Nanobody design against a bacterial YtkA-like domain-containing protein

The binder, a nanobody, covered a surface made mostly of loops, where two aromatic side chains lay among polar neighbours. The target was a bacterial YtkA-like domain-containing protein, possibly just one domain of it. All structures and binding effects described here were computed, not measured.

Target sequence: MQVSKHISIIWTFLFLISCNENNTLSPQFEPEITNNTDSFEFQATGVNNVTQTLTYTWENTGTQANINQASIITSGSATLKIEDTNGEVVYQKDLKENGNFSSVFGFSGDWKITVTLSKMSGDINFRVEKSTP

Starting nanobody: QVQLVESGGGLVQAGGSLRLSCVVSGSISSDYILGWYRQAPGKQRELVAAITSDGDTEYVDSVKGRFTISKDNAKKTVYLQMNSLKPEDTADYFCNLRQKNSKSESVWGQGTQVTVSS

Folding the sequences together gives this model.
């Protein structure tokens, strides 16, 4: 039994009680997550018309992050937001903007990574890593 | 309670220089980020430069090589040295303080206007 399927069920319960009946988790939306201290990776392929918000806690021992985005968005939208341990937004960008980017300064600790999909189809790939000033 | 007071803004010709100052009053923690932000009319406020308590600095790309952020711990003052000013630098400039483990929002100054004429 995959942990991701149980997380998806819990996530739907938290946000979508009494929402429309079209808000089902896609059978093909099973992102691959690597979540280590100072290194986070997210990959999802074959995403088909998904509306969902995913949130992860990522430990960053530094004050800044480097972000690599390498996605193909064929329809809809996808956004990446990163908040530092104080909850301040240090990075926010549309995932279709491919390249290497840096966050602004934040405070070390547990950072929050939020991926927001709206009727999104395509492939999503990004990495978030501790930066050294 | 912490307060920030900016000064040093004004009217300057393109290519000129200005030095902004931000005096911090009140008690602050040993782990902080001080920054300069700017807002032109009709635009969102944007980061210009920041300095950490450890002295690390960051800049928006459009000001790298022209602007320098620094601090004087004894005077509790952060500076923005602005050289080679361009008309696109025209904005209201704000000092900002963030402190680690603070539950409150960051602290802002009232702003100081910089106007760069061609």
């Amino acid at each position: 039994m995959q942990v991701s399927k149980h997380i998806s069920i819990i996530w739907t319960f938290l946000f979508l009680i009494s929402c429309n009946e079209n808000n089902t988790l896609s059978p093909q939306f099973e992102p691959e997550i690597t979540n280590n201290t100072d290194s986070f990776e997210f990959q999802a392929t074959g995403v088909n018309n998904v509306t969902q918000t995913l949130t992860y806690t990522w430990e960053n021992t530094g004050t800044q992050a480097n972000i690599n985005q390498a996605s193909i968005i064929t329809s809809g939208s996808a956004t990446l937001k990163i908040e530092d341990t104080n909850g301040e937004v240090v990075y926010q960008k549309d995932l279709k903007e491919n390249g290497n980017f840096s966050s602004v300064f934040g405070f070390s600790g547990d950072w929050k990574i939020t991926v927001t999909l709206s009727k999104m189809s395509g492939d999503i790939n990004f990495r978030v890593e501790k930066s050294t000033p | 309670q912490v307060q920030l007071v900016e000064s040093g803004g004004g009217l300057v010709q393109a290519g000129g220089s200005l030095r902004l100052s931000c005096v911090v009053s009140g008690s602050i923690s040993s782990d902080y980020i001080l920054g300069w932000y700017r807002q032109a009319p009709g635009k969102q406020r944007e980061l210009v430069a920041a300095i950490t308590s450890d002295g690390d600095t960051e800049y928006v790309d459009s000001v790298k090589g022209r602007f320098t952020i620094s601090k004087d711990n004894a005077k509790k003052t952060v500076y923005l040295q602005m050289n080679s000013l361009k008309p696109e630098d025209t904005a209201d400039y704000f000092c900002n303080l963030r402190q680690k483990n603070s539950k409150s929002e960051s602290v802002w100054g009232q702003g100081t206007q910089v106007t760069v004429s061609s």

Numbering ran sequentially along each chain. The surface centred on target F105, G106 and F107, flanked by Q64, N86, V104, S108 and P133. Changes always refer to the nanobody, and the starting design was the first lead.

1. Y32→S/D56→N/R98→N altered all three binding loops. Y32 (CDR1) grazed target F107, D56 (CDR2) lay against target P133, and R98 (CDR3) rested on F107 while hydrogen-bonding to the target F105 backbone. All told, this mutant was predicted to bind far more weakly than the current lead. No reliable pose emerged. Asparagine may have lacked arginine's reach, but the three changes could not be separated.

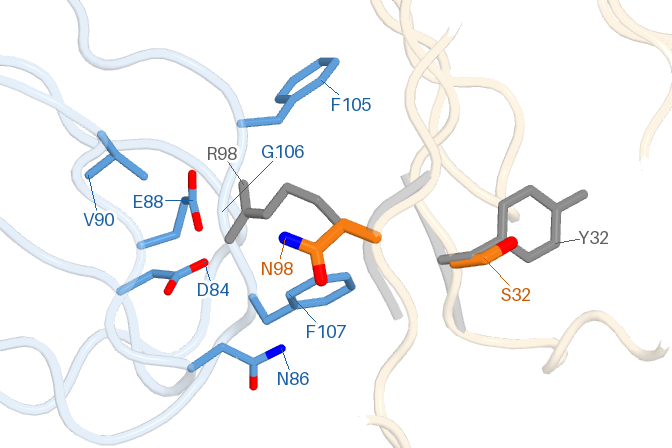
R98→N and Y32→S overlaid on the earlier pose near target F105 and F107, with old side chains gray, new ones orange and target residues blue. Only one of the repeated predictions is pictured each time, with dashes for its possible hydrogen bonds; the discussion ignores those that don't recur across predictions.

2. I33→D/E58→Y replaced I33 (CDR1), which covered target F105, G106 and F107, and E58 (CDR2), which touched target V104 and F105 and hydrogen-bonded to Q64 and the F105 backbone. Given these changes, the mutant was expected to fall far short of the current lead in binding. Its placement was uncertain. A charge against aromatic rings, or a bulky ring at 58, could have been responsible.

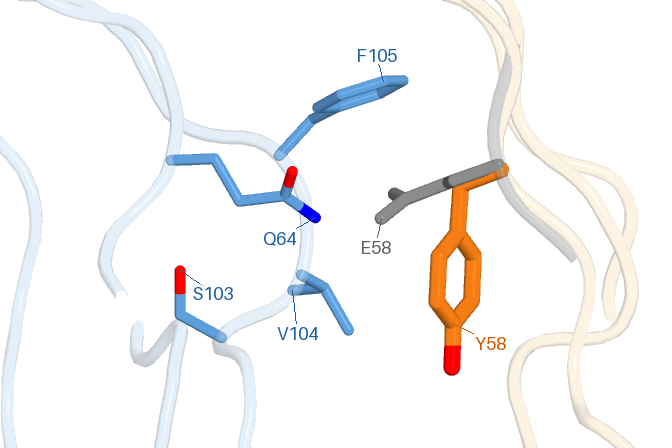
E58→Y overlaid on the earlier pose, beside target Q64, V104 and F105.

3. A50→W enlarged a CDR2 residue that only brushed target F105. The modelled complex suggested much looser binding than the current lead's. With no convincing pose found, the likely explanation was too little room for tryptophan.

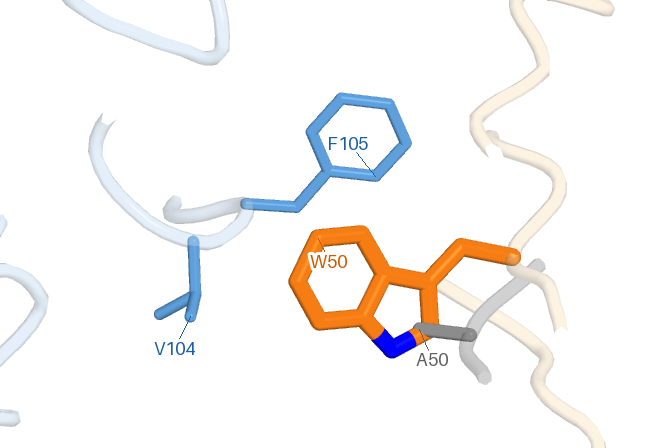
A50→W beside target V104 and F105.

4. I33→L/R98→L put leucine at two positions touching target F105 and F107. Overall, predicted binding was much weaker than the current lead's. The complex could not be modelled reliably. Leucine preserved hydrophobic character at 33, but could not supply arginine's charge or side-chain hydrogen bond at 98.

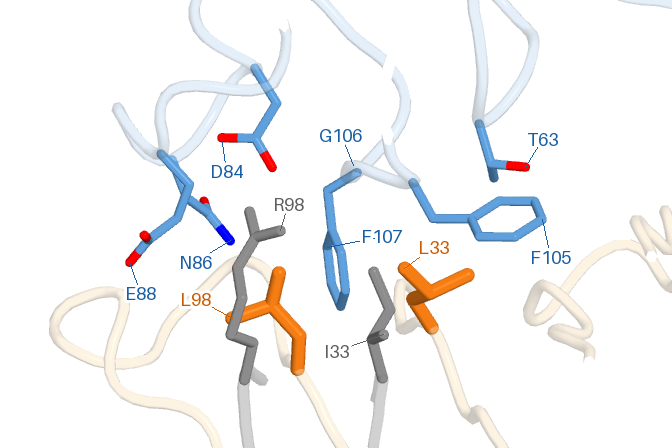
R98→L and I33→L near target F105, G106 and F107.

5. R98→W alone exchanged the arginine lying on target F107 and bonding to the F105 backbone. This mutant was expected to trail the current lead by a wide margin. It had no dependable pose, suggesting that an aromatic ring could not stand in for a long, flexible, positive side chain.

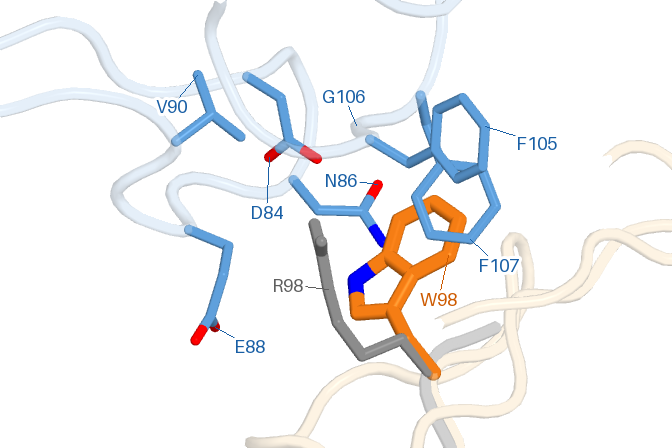
R98→W overlaid on the earlier pose, near target D84, E88, F105 and F107.

6. I33→L/T57→L changed the isoleucine over target F105–F107 and a CDR2 threonine that skimmed F105. Modelling suggested that the pair loosened binding relative to the current lead. Both leucines kept the old contacts, leaving the loss unexplained. Since L33 allowed a pose here, R98→L became the likelier cause of mutant 4's collapse.

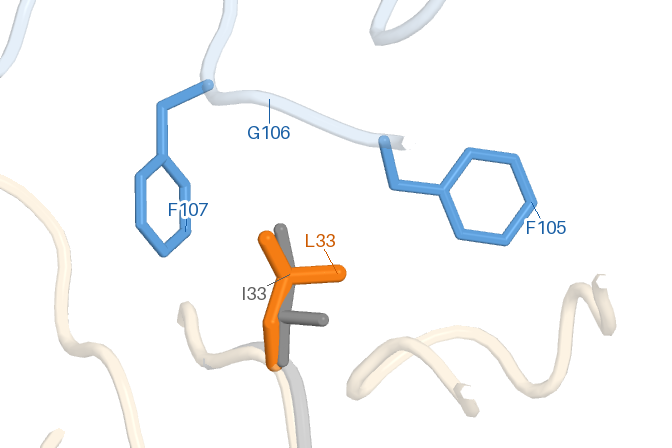
I33→L beside target F105, G106 and F107.

7. D56→L/S102→K/S104→G changed the aspartate against target P133 and two CDR3 serines: S102 grazed target N86, and S104 had no lasting contact. Taken together, the changes were predicted to strengthen binding, and this mutant became the current lead. L56 touched both target F105 and P133, and nanobody K103 now rested on N86, while K102 and G104 added no direct contacts. Leucine plausibly suited those nonpolar rings better than aspartate, although the CDR3 changes may have contributed.

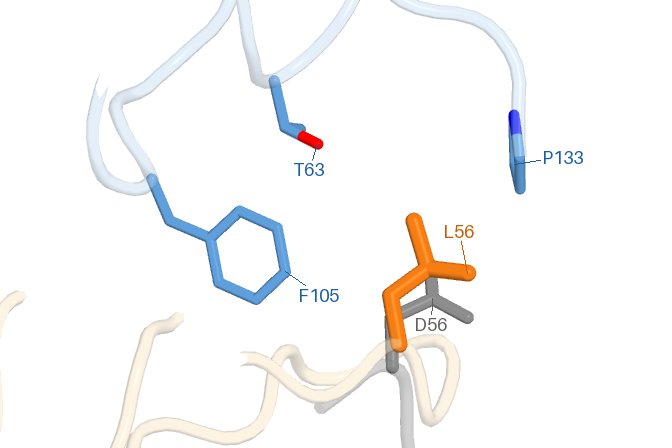
D56→L beside target T63, F105 and P133.

8. D31→V/K100→E changed two residues resting on target F107; K100 (CDR3) also hydrogen-bonded to the side chain and backbone of target S108. With this pair, binding was expected to fall below the current lead's. Both new residues still touched F107, but the S108 bonds disappeared, probably because glutamate could not donate hydrogen bonds as lysine did.

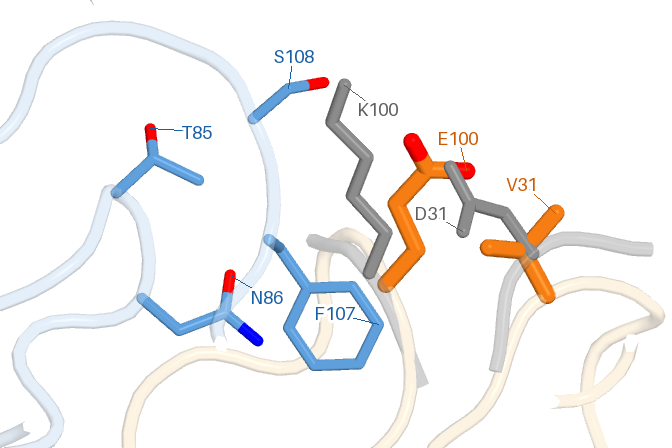
K100→E and D31→V near target F107 and S108.

9. D31→S/R98→S shortened two neighbours of target F107, including the arginine bonded to the F105 backbone. The model indicated much looser binding than the current lead's. S98 still touched F107 but lost that bond, S31 barely reached F107, and nanobody L56 left target P133. The result again pointed to a need for arginine, though D31→S may have shared the blame.

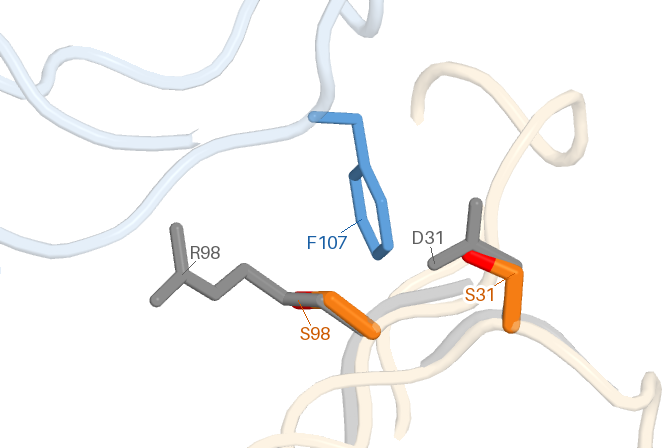
R98→S and D31→S beside target F107, with the old binder overlaid on the new pose.

10. Y32→W/E58→D enlarged the ring grazing target F107 and shortened the glutamate that, in this lead, touched target V104 and F105 and bonded to the F105 backbone. All told, the mutant was predicted to bind more strongly, and it became the current lead. W32 still only grazed F107, while D58 hydrogen-bonded to target Q64 and touched F105. Nanobody A50 now rested on F105, and R98 formed a salt bridge with target D84. The shorter acid may have allowed a closer fit, but neither change was tested alone.

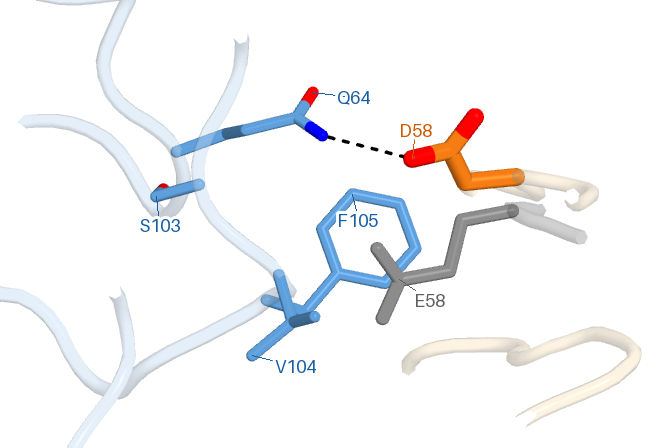
E58→D beside target Q64, V104 and F105.

11. S29→A/D58→E changed a CDR1 serine without a stable contact and lengthened the aspartate that met target Q64 and F105. The mutant was expected to fall short of the current lead in binding. A29 made no steady contact, whereas E58 kept the aspartate's partners and regained target V104 and the F105 backbone bond. Extra contacts thus did not explain the outcome, which was consistent with a preference for the shorter acid.

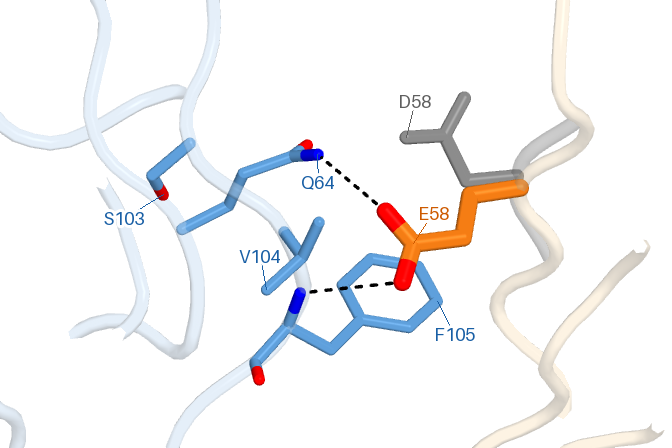
D58→E beside target Q64, V104 and F105.

12. K103→L replaced the CDR3 lysine lying against target N86. The modelled complex suggested far looser binding than the current lead's. The nanobody adopted a different pose, with L103 on target V89, V90 and V104. Lysine probably suited the polar surroundings of N86, while leucine may have favored the valines at the expense of the original interface.

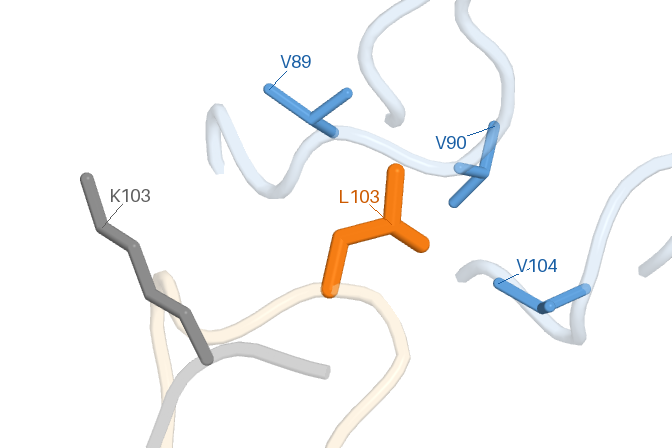
K103→L near target V89, V90 and V104, with the old binder overlaid on the new pose.

13. L56→I/E105→Y changed the leucine on target F105 and a CDR3 glutamate with no persistent contact. Altogether, predicted binding was far weaker than the current lead's. I56 touched target F105 and P133, and nanobody Y105 brushed target E88. These contacts offered no clear reason for so large a loss.

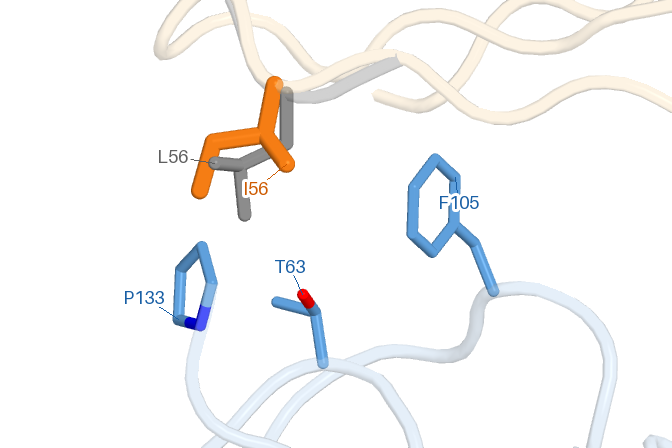
L56→I beside target T63, F105 and P133.

14. D58→F/Q99→Y/K100→Q changed three hydrogen-bonding residues: D58 bonded to target Q64, Q99 through its backbone to target N86, and K100 to target S108. Given all three, the mutant was expected to lag far behind the current lead. No trustworthy pose was obtained. Phenylalanine could not hydrogen-bond to Q64 and, like tyrosine in mutant 2, may have been too bulky, though the CDR3 changes could also have mattered.

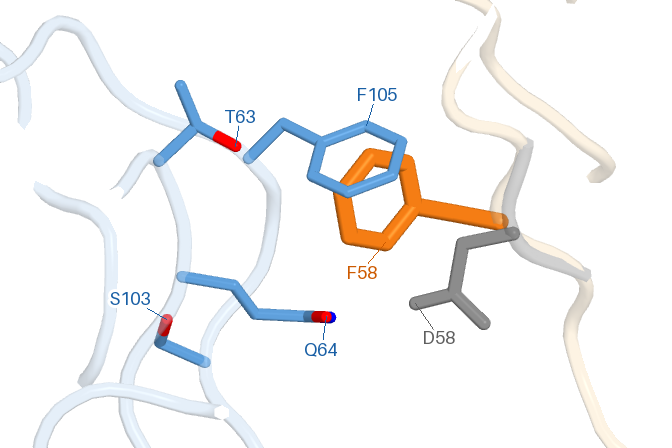
D58→F overlaid on the earlier pose, near target Q64 and F105.

15. K100→Y/K103→V removed the lysine at target F107 and S108 and the lysine at target N86. Modelling indicated looser binding than the current lead's. Y100 still lay on F107 and V103 on N86, but the S108 bonds were gone. As in mutant 8, touching F107 seemed insufficient without them.

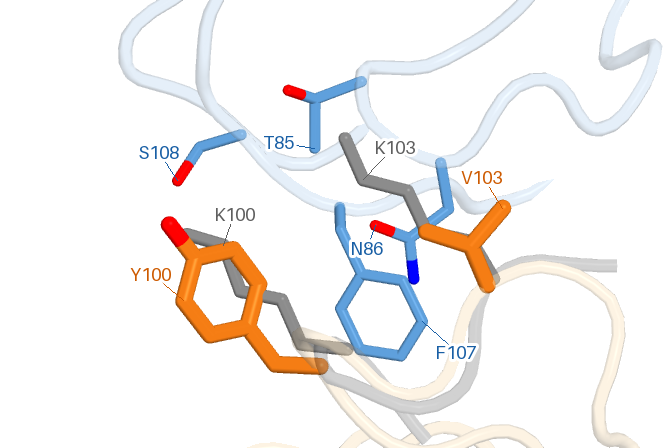
K100→Y and K103→V near target N86, F107 and S108.

16. D58→H/K100→R/G104→S changed the partner of target Q64, the partner of target S108, and a glycine then grazing target N86. On balance, the mutant was predicted to bind more weakly than the current lead. H58 and R100 reproduced the old contacts, hydrogen bonds included, and nanobody S104 brushed target E88. The contacts did not account for the decline; altered charge or loop flexibility might have.

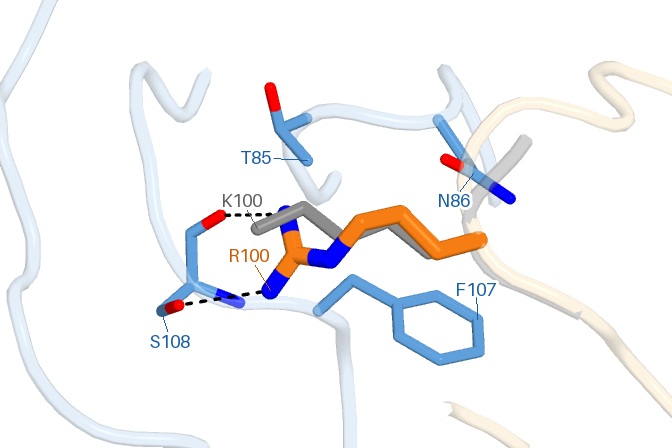
K100→R near target F107 and S108.

17. N101→T changed a CDR3 residue that by then had no steady target contact. This mutant was expected to surpass the current lead in binding, and it was kept. T101 had no steady contact either, so the benefit was presumably indirect, perhaps through loop shape.

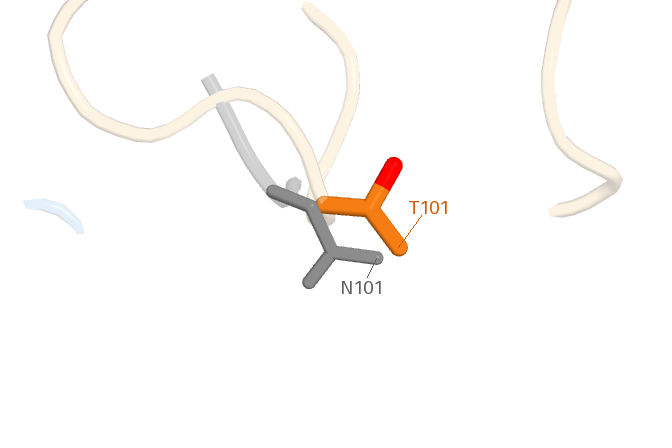
N101→T, with no target residue close enough to draw.

Mutant 17 was the best design overall, carrying Y32→W/D56→L/E58→D/N101→T/S102→K/S104→G. It had a confidently modelled interface and was predicted to bind far better than the start.

Final nanobody: QVQLVESGGGLVQAGGSLRLSCVVSGSISSDWILGWYRQAPGKQRELVAAITSDGLTDYVDSVKGRFTISKDNAKKTVYLQMNSLKPEDTADYFCNLRQKTKKGESVWGQGTQVTVSS

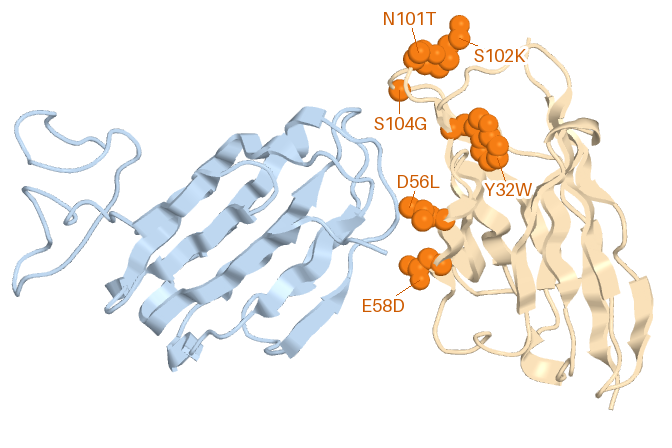
The whole final complex, with the target pale blue, the binder pale orange and side chains that differ from the start as orange spheres.

For this target, the predictions favored compact, largely nonpolar cover over F105 and F107, edged with polar contacts. Nanobody I33 spanned both rings, A50, T52 and L56 met F105, D31 met F107, and framework L47 lay on target V104. Position 58 did best as a short acid bonding to target Q64. CDR3 favored long, positive side chains: R98, which finally lay on target E88 and F107, K100 bonding to target S108, and K103 against target N86. The predictions argued against bulky rings at 50 or 58, replacing R98, losing the S108 bonds, and hydrophobic residues at 103, although several of these lessons rested on combined changes.